# Editing a nanobody against an Amphi-Trp domain protein

The target was an Amphi-Trp domain-containing protein from Desulfobacteraceae bacterium IS3.

Target sequence: MSKSDKKEIHFEREMRTTEVVNYLELLIKSFKEGKIVVEQGDMLISLIPADVVAVEIEAKQKKRKAKLSIEVSWSGVDM

Starting nanobody, numbered sequentially along the chain: DVQLVESGGGLVQPGGSLRLSCAASGRTISGDIFGWFRQAPGKAREFVVAITTGGSTADAVSLEGRFTISRDNAKNTVYLQINSLRPEDTAVYYCASIESSKGLRILGAAAFDYWGQGTLVTVSS

Here is the predicted structure of the unmutated complex.
């Protein structure tokens, strides 16, 4: 796809772990409802997960850095 | 703070159209994100459509584009146009808002601070 056809939201910020928990709780509720709507500024992205989704989980421990990432993706029939 | 009052609900036939209004008072709405939600009897409140301060919109994909949100900041009012009405669209429709911020939001009902009282839409056969 060309860049003119894509819609994306990118967010990076330091925050307290308690704030991360708030995002995760909202994500859990959104997944259970089958609709995830993400807002940032003038951007809205509405996502409907498929019945079966691809999941990639990465946990890394380095000398000065640790990382946990979770990536969920799917193909939509009518996207 | 802002007070929201929905209007325009009523009894309509399947295939018809209806326009709901959400009149805001207490402050101007230019800095707010608005959403429409609906709740059928015995069901959870569900997301219908949202609009940003800049006018970008998103709806639930399952609604097939039949629901269109718009805003008129000069009239301090937000609208919901509902087309091709079906019996399953019967619900109380709620207008909700939250002030825009720099952060990322996941827009479910819990994300919105201000709510109207709702207006009933009944679609009969």
């Amino acid at each position: 796809m060309s860049k003119s056809d894509k819609k994306e939201i990118h967010f990076e910020r330091e925050m307290r772990t308690t704030e991360v928990v708030n995002y995760l709780e909202l994500l859990i509720k959104s997944f259970k409802e089958g609709k995830i709507v993400v807002e940032q500024g003038d951007m809205l992205i509405s996502l409907i997960p498929a019945d079966v989704v691809a999941v990639e989980i990465e946990a890394k421990q380095k000398k000065r850095k640790a990382k946990l990432s979770i990536e969920v993706s799917w193909s939509g029939v009518d996207m | 703070d802002v007070q929201l009052v929905e209007s325009g609900g009523g009894l309509v036939q399947p295939g018809g159209s209806l326009r709901l209004s959400c009149a805001a008072s207490g402050r101007t709405i230019s800095g707010d994100i608005f959403g429409w939600f609906r709740q059928a009897p015995g069901k959870a409140r569900e997301f219908v459509v949202a609009i940003t301060t800049g006018g970008s919109t998103a709806d639930a994909v399952s609604l097939e584009g039949r629901f269109t949100i718009s805003r008129d900041n000069a009239k301090n009012t937000v609208y919901l146009q509902i087309n091709s009405l079906r019996p399953e669209d019967t619900a109380v429709y709620y207008c909700a808002s939250i002030e825009s911020s720099k952060g990322l939001r996941i827009l479910g009902a819990a994300a919105f601070d201000y709510w109207g009282q709702g207006t009933l839409v009944t679609v009969s056969s």

All structures and effects on binding here are computational predictions, not measurements.

## 1. Ile33→Lys

The binder edit Ile33→Lys, in CDR1, was predicted to diminish binding. Isoleucine had rested against target Glu39, and with lysine the complex could not be modelled reliably. Although lysine can pair with glutamate, this spot may prefer a compact nonpolar side chain.

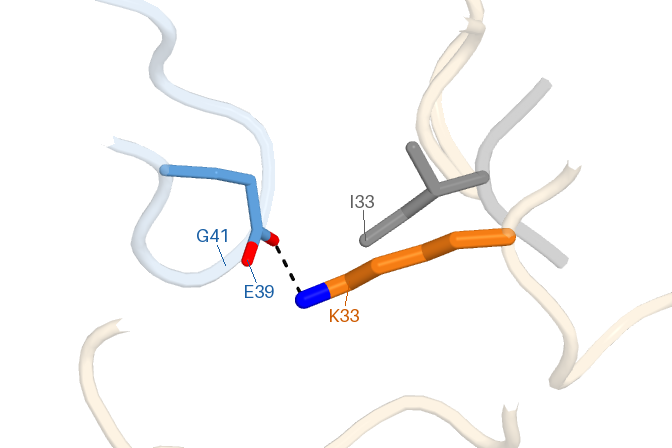
Ile33→Lys near target Glu39 and Gly41, with the old side chain gray, the new one orange and target residues blue. Dashes in these pictures mark polar contacts in a single prediction; some don't hold up in repeat predictions, and the text doesn't count them.

## 2. Ala50→Ser and Ser56→Gly

Together, Ala50→Ser and Ser56→Gly in CDR2 were predicted to be harmful. Ala50 had only grazed target Leu44, but Ser56 had hydrogen-bonded to the side chain and backbone of target Asp42. No dependable binding arrangement emerged. Losing the Ser56 hydroxyl is a plausible cause, though neither edit was tested alone.

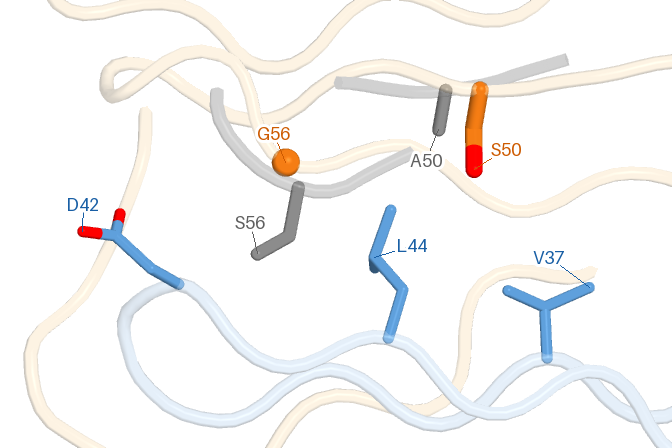
Ala50→Ser and Ser56→Gly with target Val37, Asp42 and Leu44.

## 3. Leu104→Lys

The prediction for Leu104→Lys in CDR3 was diminished binding. Leucine had nestled among target Phe11, Tyr23 and Val38, with a backbone hydrogen bond to Tyr23. The variant's placement was uncertain, probably because burying a charge among these largely nonpolar groups is costly.

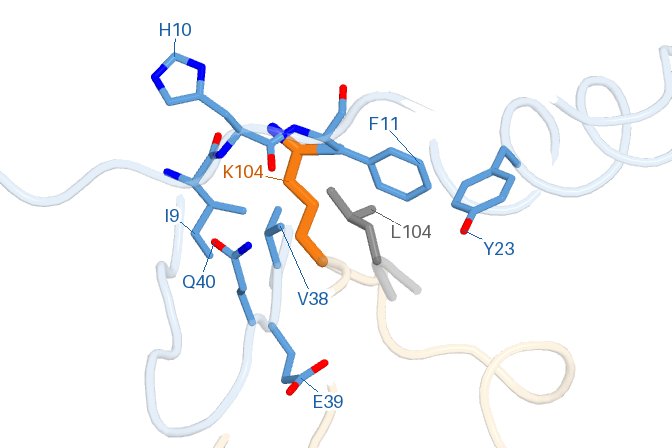
Leu104→Lys with target residues including Phe11, Tyr23 and Val38.

## 4. Gly54→Ser and Ile106→Leu

Combining Gly54→Ser in CDR2 with Ile106→Leu in CDR3 was predicted to be harmful. Gly54 had made a backbone hydrogen bond to target Asp42, while Ile106 lay against Leu26 and Leu27 on the target's helix. The pair gave no trustworthy complex. Leucine branches differently from isoleucine and may fit less well, but either edit could be responsible.

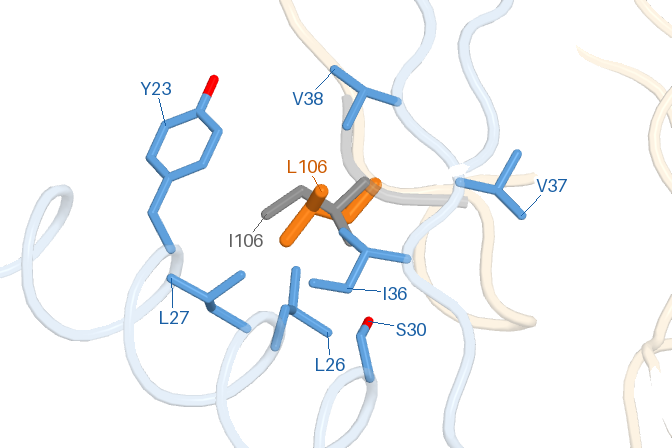
Ile106→Leu with target residues including Tyr23, Leu26 and Leu27.

## 5. Ala50→Tyr

Ala50→Tyr was predicted to boost binding, and this variant became the running best. Where alanine had scarcely reached target Leu44, tyrosine lay against Val37 on a target strand, suggesting that the ring filled unused space.

Its neighbours adjusted. Binder Ser56 gained contact with Leu44, Ala58 switched from Leu44 to Val37, and Asp59 added a backbone hydrogen bond to target Lys35. Binder Phe47 left Val37, and Thr52 stopped packing against target Asp42 while keeping its hydrogen bond.

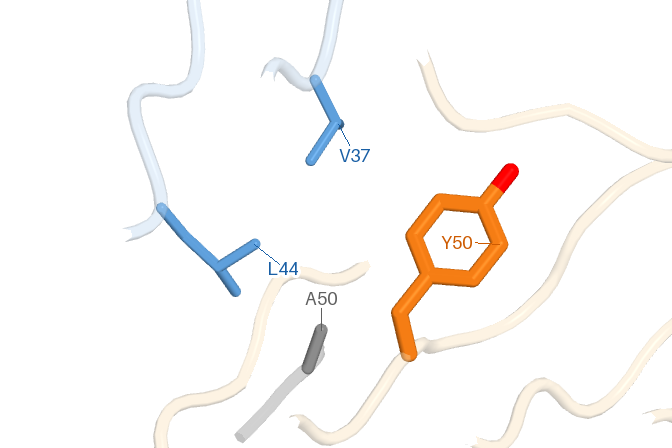
Ala50→Tyr with target Val37 and Leu44.

## 6. Gly54→Gln

Gly54→Gln was predicted to be harmless but no improvement, so it was not kept. The binder exchanged a backbone hydrogen bond to target Asp42 for side-chain contact with the same residue, apparently an even trade.

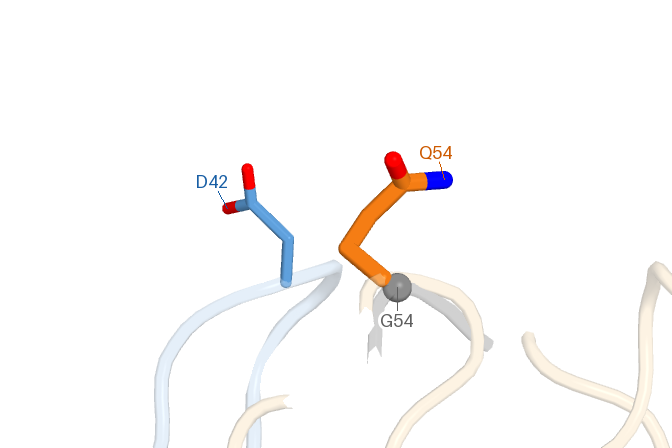
Gly54→Gln beside target Asp42.

## 7. Tyr50→Val and Ala111→Phe

Tyr50→Val with Ala111→Phe in CDR3 was predicted to diminish binding sharply. Tyr50 had covered target Val37 and Ala111 had touched target Leu26, but the variant could not be placed with confidence. Valine may have reopened a gap, phenylalanine may have crowded the helix, or both.

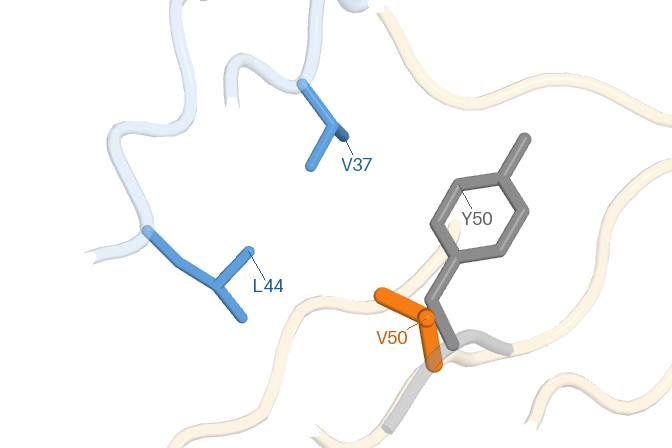
Tyr50→Val with target Val37 and Leu44.

## 8. Phe34→Val and Glu99→Arg

Predicted binding was essentially unchanged by Phe34→Val in CDR1 and Glu99→Arg in CDR3. Neither position touched the target consistently before or after, which may explain why even a charge reversal mattered so little. Neither edit was kept.

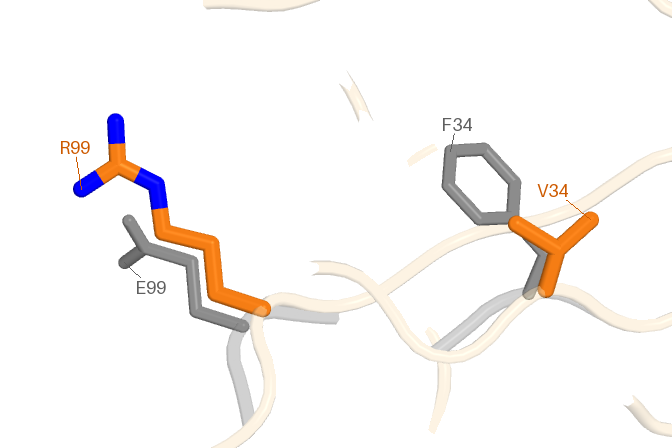
Phe34→Val and Glu99→Arg, with no target residue close enough to draw.

## 9. Lys102→Ser

Lys102→Ser in CDR3 was predicted to be neutral and was not carried forward. Both residues only brushed target Gln40, so the lysine's length and charge seemed to contribute little.

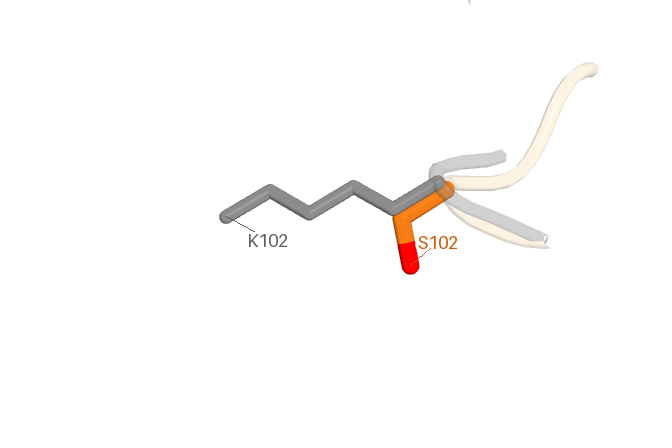
Lys102→Ser, with no target residue near enough to show.

## 10. Ile106→Met and Gly108→Tyr

The CDR3 pair Ile106→Met and Gly108→Tyr was predicted to be very harmful. Ile106 had fitted against target Tyr23, Leu26 and Leu27, with Gly108 just reaching Leu26. No reliable complex remained. Flexible methionine might fill that patch poorly, or tyrosine might be too bulky beside the helix.

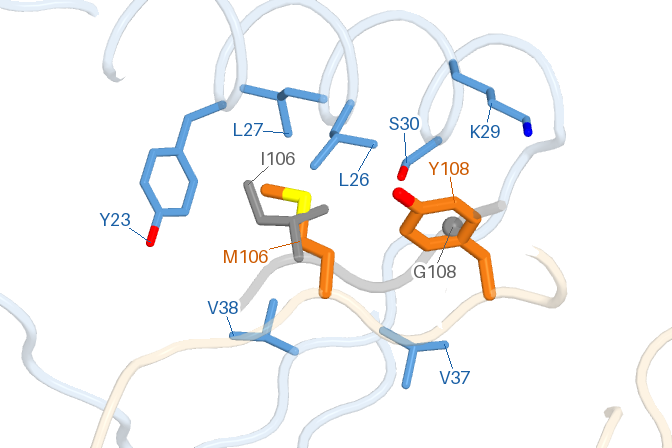
Ile106→Met and Gly108→Tyr with target residues including Tyr23, Leu26, Leu27 and Ser30.

## 11. Ser101→Thr and Leu107→Ala

Ser101→Thr and Leu107→Ala, both in CDR3, were predicted to diminish binding greatly, leaving the binder's position unresolved. Ser101 had been at the fringe, near target Gly41. Leu107 had paired its backbone with target Val37 and laid its side chain across Val37 and Glu39. Alanine can make the same backbone bond but covers much less surface, making it the likelier, though unproven, cause.

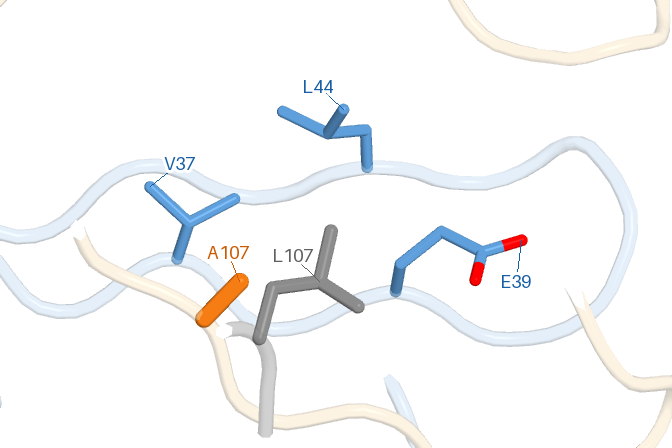
Leu107→Ala with target Val37, Glu39 and Leu44.

## 12. Ile33→Pro and Thr52→Asp

A large loss of binding was predicted for Ile33→Pro with Thr52→Asp in CDR2. Ile33 had contacted target Glu39, while Thr52 hydrogen-bonded to target Asp42 and touched Leu44. The variant had no well-defined binding mode. Aspartate could repel Asp42 and proline could distort CDR1, but their effects were not separated.

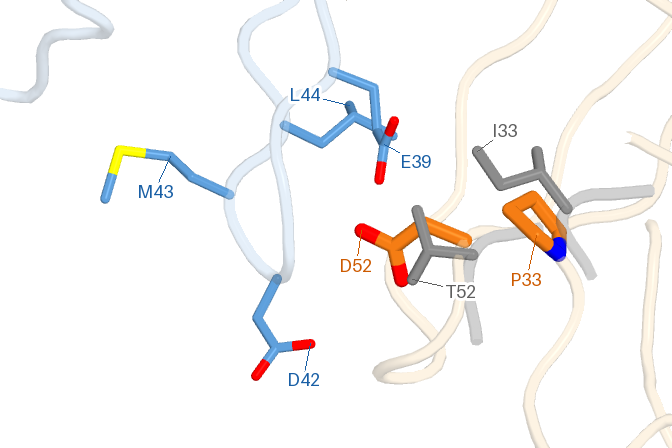
Ile33→Pro and Thr52→Asp with target Glu39, Asp42, Met43 and Leu44.

## 13. Ile33→Val

Ile33→Val was predicted to be harmless, without displacing the running best. Valine, also branched and nonpolar, kept the contact with target Glu39. Binder Ser100 gained a hydrogen bond and Arg105 a salt bridge to Glu39, and Lys102 made a backbone hydrogen bond to target Gln40. These additions brought no clear predicted benefit.

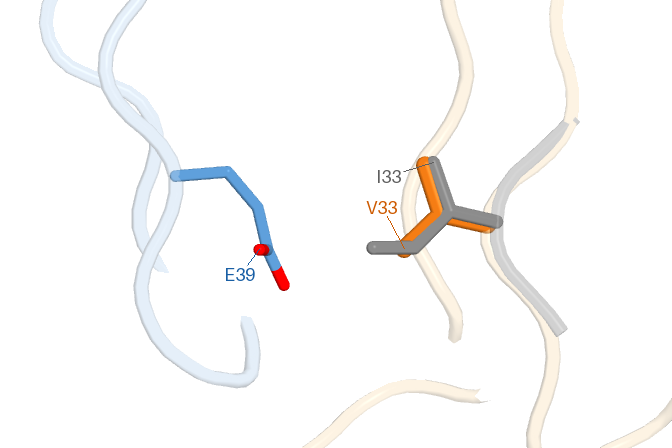
Ile33→Val beside target Glu39.

## 14. Thr52→Lys and Gly54→Ser

Thr52→Lys with Gly54→Ser was predicted to be strongly harmful. Both original residues had hydrogen-bonded to target Asp42, and no convincing complex formed without them. Since position 54 had accepted glutamine, suspicion falls on lysine being too long for the space by target Leu44. However, Ser54 also appeared in variant 4 and cannot be cleared.

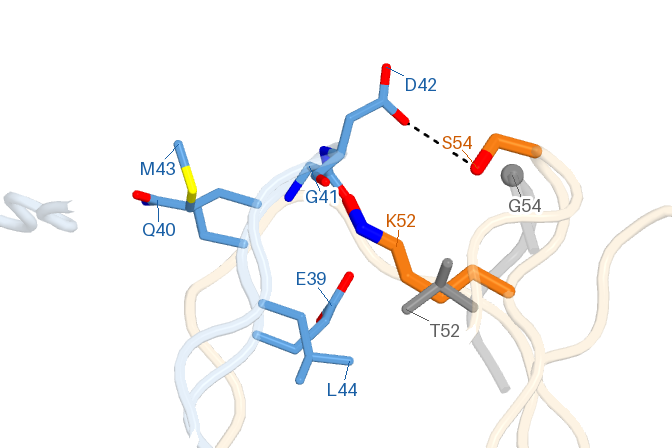
Thr52→Lys and Gly54→Ser with target residues including Asp42 and Leu44.

## 15. Ala58→Val and Gly108→Pro

Ala58→Val in CDR2 and Gly108→Pro were together predicted to be helpful, and both entered the running best. Position 58 moved from target Val37 to Leu44 and Ser46. Where glycine had skimmed target Leu26, proline sat against Leu26, Lys29 and Ser30.

Binder Ala109 gained a backbone hydrogen bond to target Glu33, and Ala110 reached Lys29. Meanwhile, binder Ser56 left Leu44, and Asp59 lost its backbone hydrogen bond and salt bridge to target Lys35. Fuller packing and a stiffer CDR3 may have outweighed these losses, though neither edit can claim the gain alone.

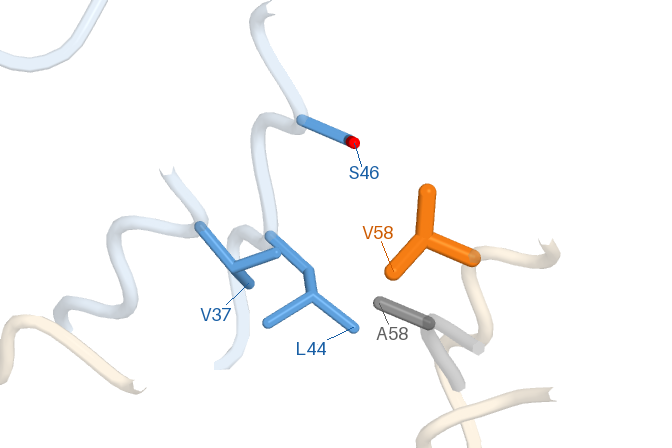
Ala58→Val with target Val37, Leu44 and Ser46.

## 16. Thr28→Ser and Ala109→Glu

Thr28→Ser in CDR1 with Ala109→Glu in CDR3 was predicted to boost binding, and both were carried forward. Position 28 had no lasting target contact either way. Glu109 kept the backbone hydrogen bond to target Glu33 but brought two negative charges close together, which is normally unfavourable. The contacts do not explain this gain.

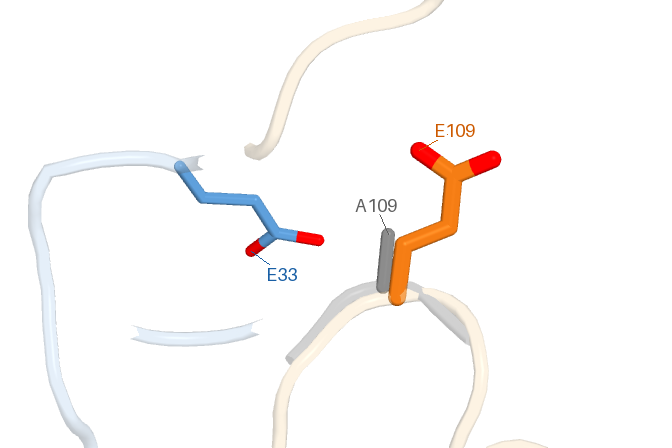
Ala109→Glu beside target Glu33.

## 17. Tyr50→Phe and Arg105→Tyr

Tyr50→Phe with Arg105→Tyr in CDR3 was predicted to diminish binding severely. Yet Phe50 still met target Val37, and Tyr105 kept the backbone pairing with target Glu39 while adding side-chain contact. Losing the Tyr50 hydroxyl or a positive charge near Glu39 might matter, but the contacts reveal no clear cause.

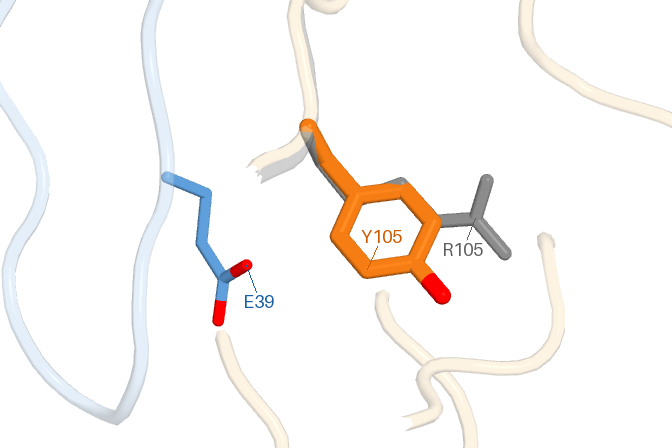
Arg105→Tyr beside target Glu39.

## 18. Gly54→Leu and Ser100→Lys

Gly54→Leu with Ser100→Lys in CDR3 was predicted to leave binding about the same, and neither was kept. Like glutamine earlier, Leu54 replaced a backbone hydrogen bond with packing against target Asp42. Ser100 had hardly touched target Glu39, whereas lysine formed a salt bridge to it and a hydrogen bond to the backbone of target Gly41. As in variant 13, extra polar contacts gave no net advantage.

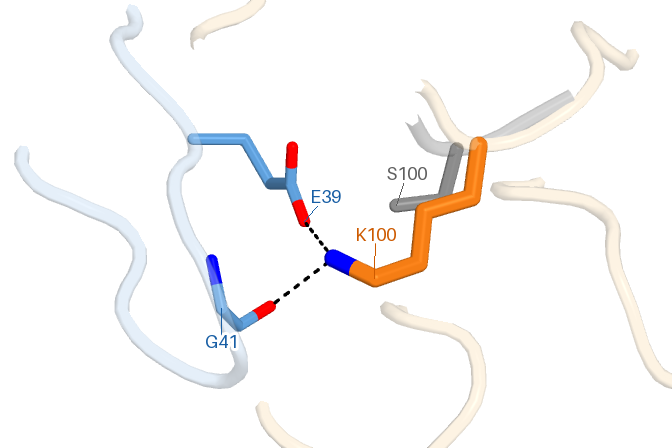
Ser100→Lys with target Glu39 and Gly41.

## The final design

Variant 16 was the best overall, carrying Thr28→Ser, Ala50→Tyr, Ala58→Val, Gly108→Pro and Ala109→Glu. Its interface was modelled confidently, and it was predicted to bind far better than the starting nanobody.

Final sequence: DVQLVESGGGLVQPGGSLRLSCAASGRSISGDIFGWFRQAPGKAREFVVYITTGGSTVDAVSLEGRFTISRDNAKNTVYLQINSLRPEDTAVYYCASIESSKGLRILPEAAFDYWGQGTLVTVSS

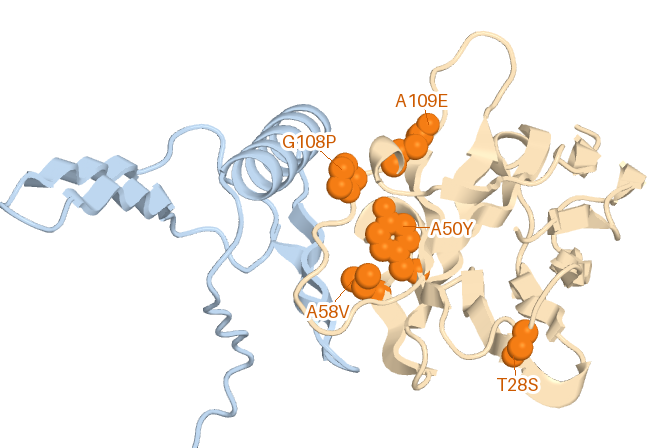
The final complex, with the target pale blue, the binder pale orange and side chains that differ from the start as orange spheres.

## What this target wants from a binder

The predictions favour a CDR3 that pairs its backbone with the target's strand, through binder Arg105 to Glu39 and Leu107 to Val37, while covering nonpolar surface nearby. Binder Leu104 suits target Phe11, Tyr23 and Val38, and Ile106 suits Tyr23, Leu26 and Leu27. Compact Pro108 fits along the helix, followed by a backbone hydrogen bond from position 109 to target Glu33.

In CDR2, they favour tyrosine at 50 over target Val37, the only gain traced to a single edit. Valine at 58 suits target Leu44 and Ser46, and the small hydroxyl-bearing Thr52 and Ser56 suit target Asp42. In CDR1, position 33 prefers a branched nonpolar residue. Binder positions 54 and 102 allow some latitude, and extra polar bonds to target Glu39 offered little.

The clearest things to avoid are lysine at binder positions 33 and 104. Evidence from paired edits also cautions against charge at 52, glycine at 56, shrinking 50 or 107, replacing Arg105 or Ile106, and bulky aromatics at 108 or 111.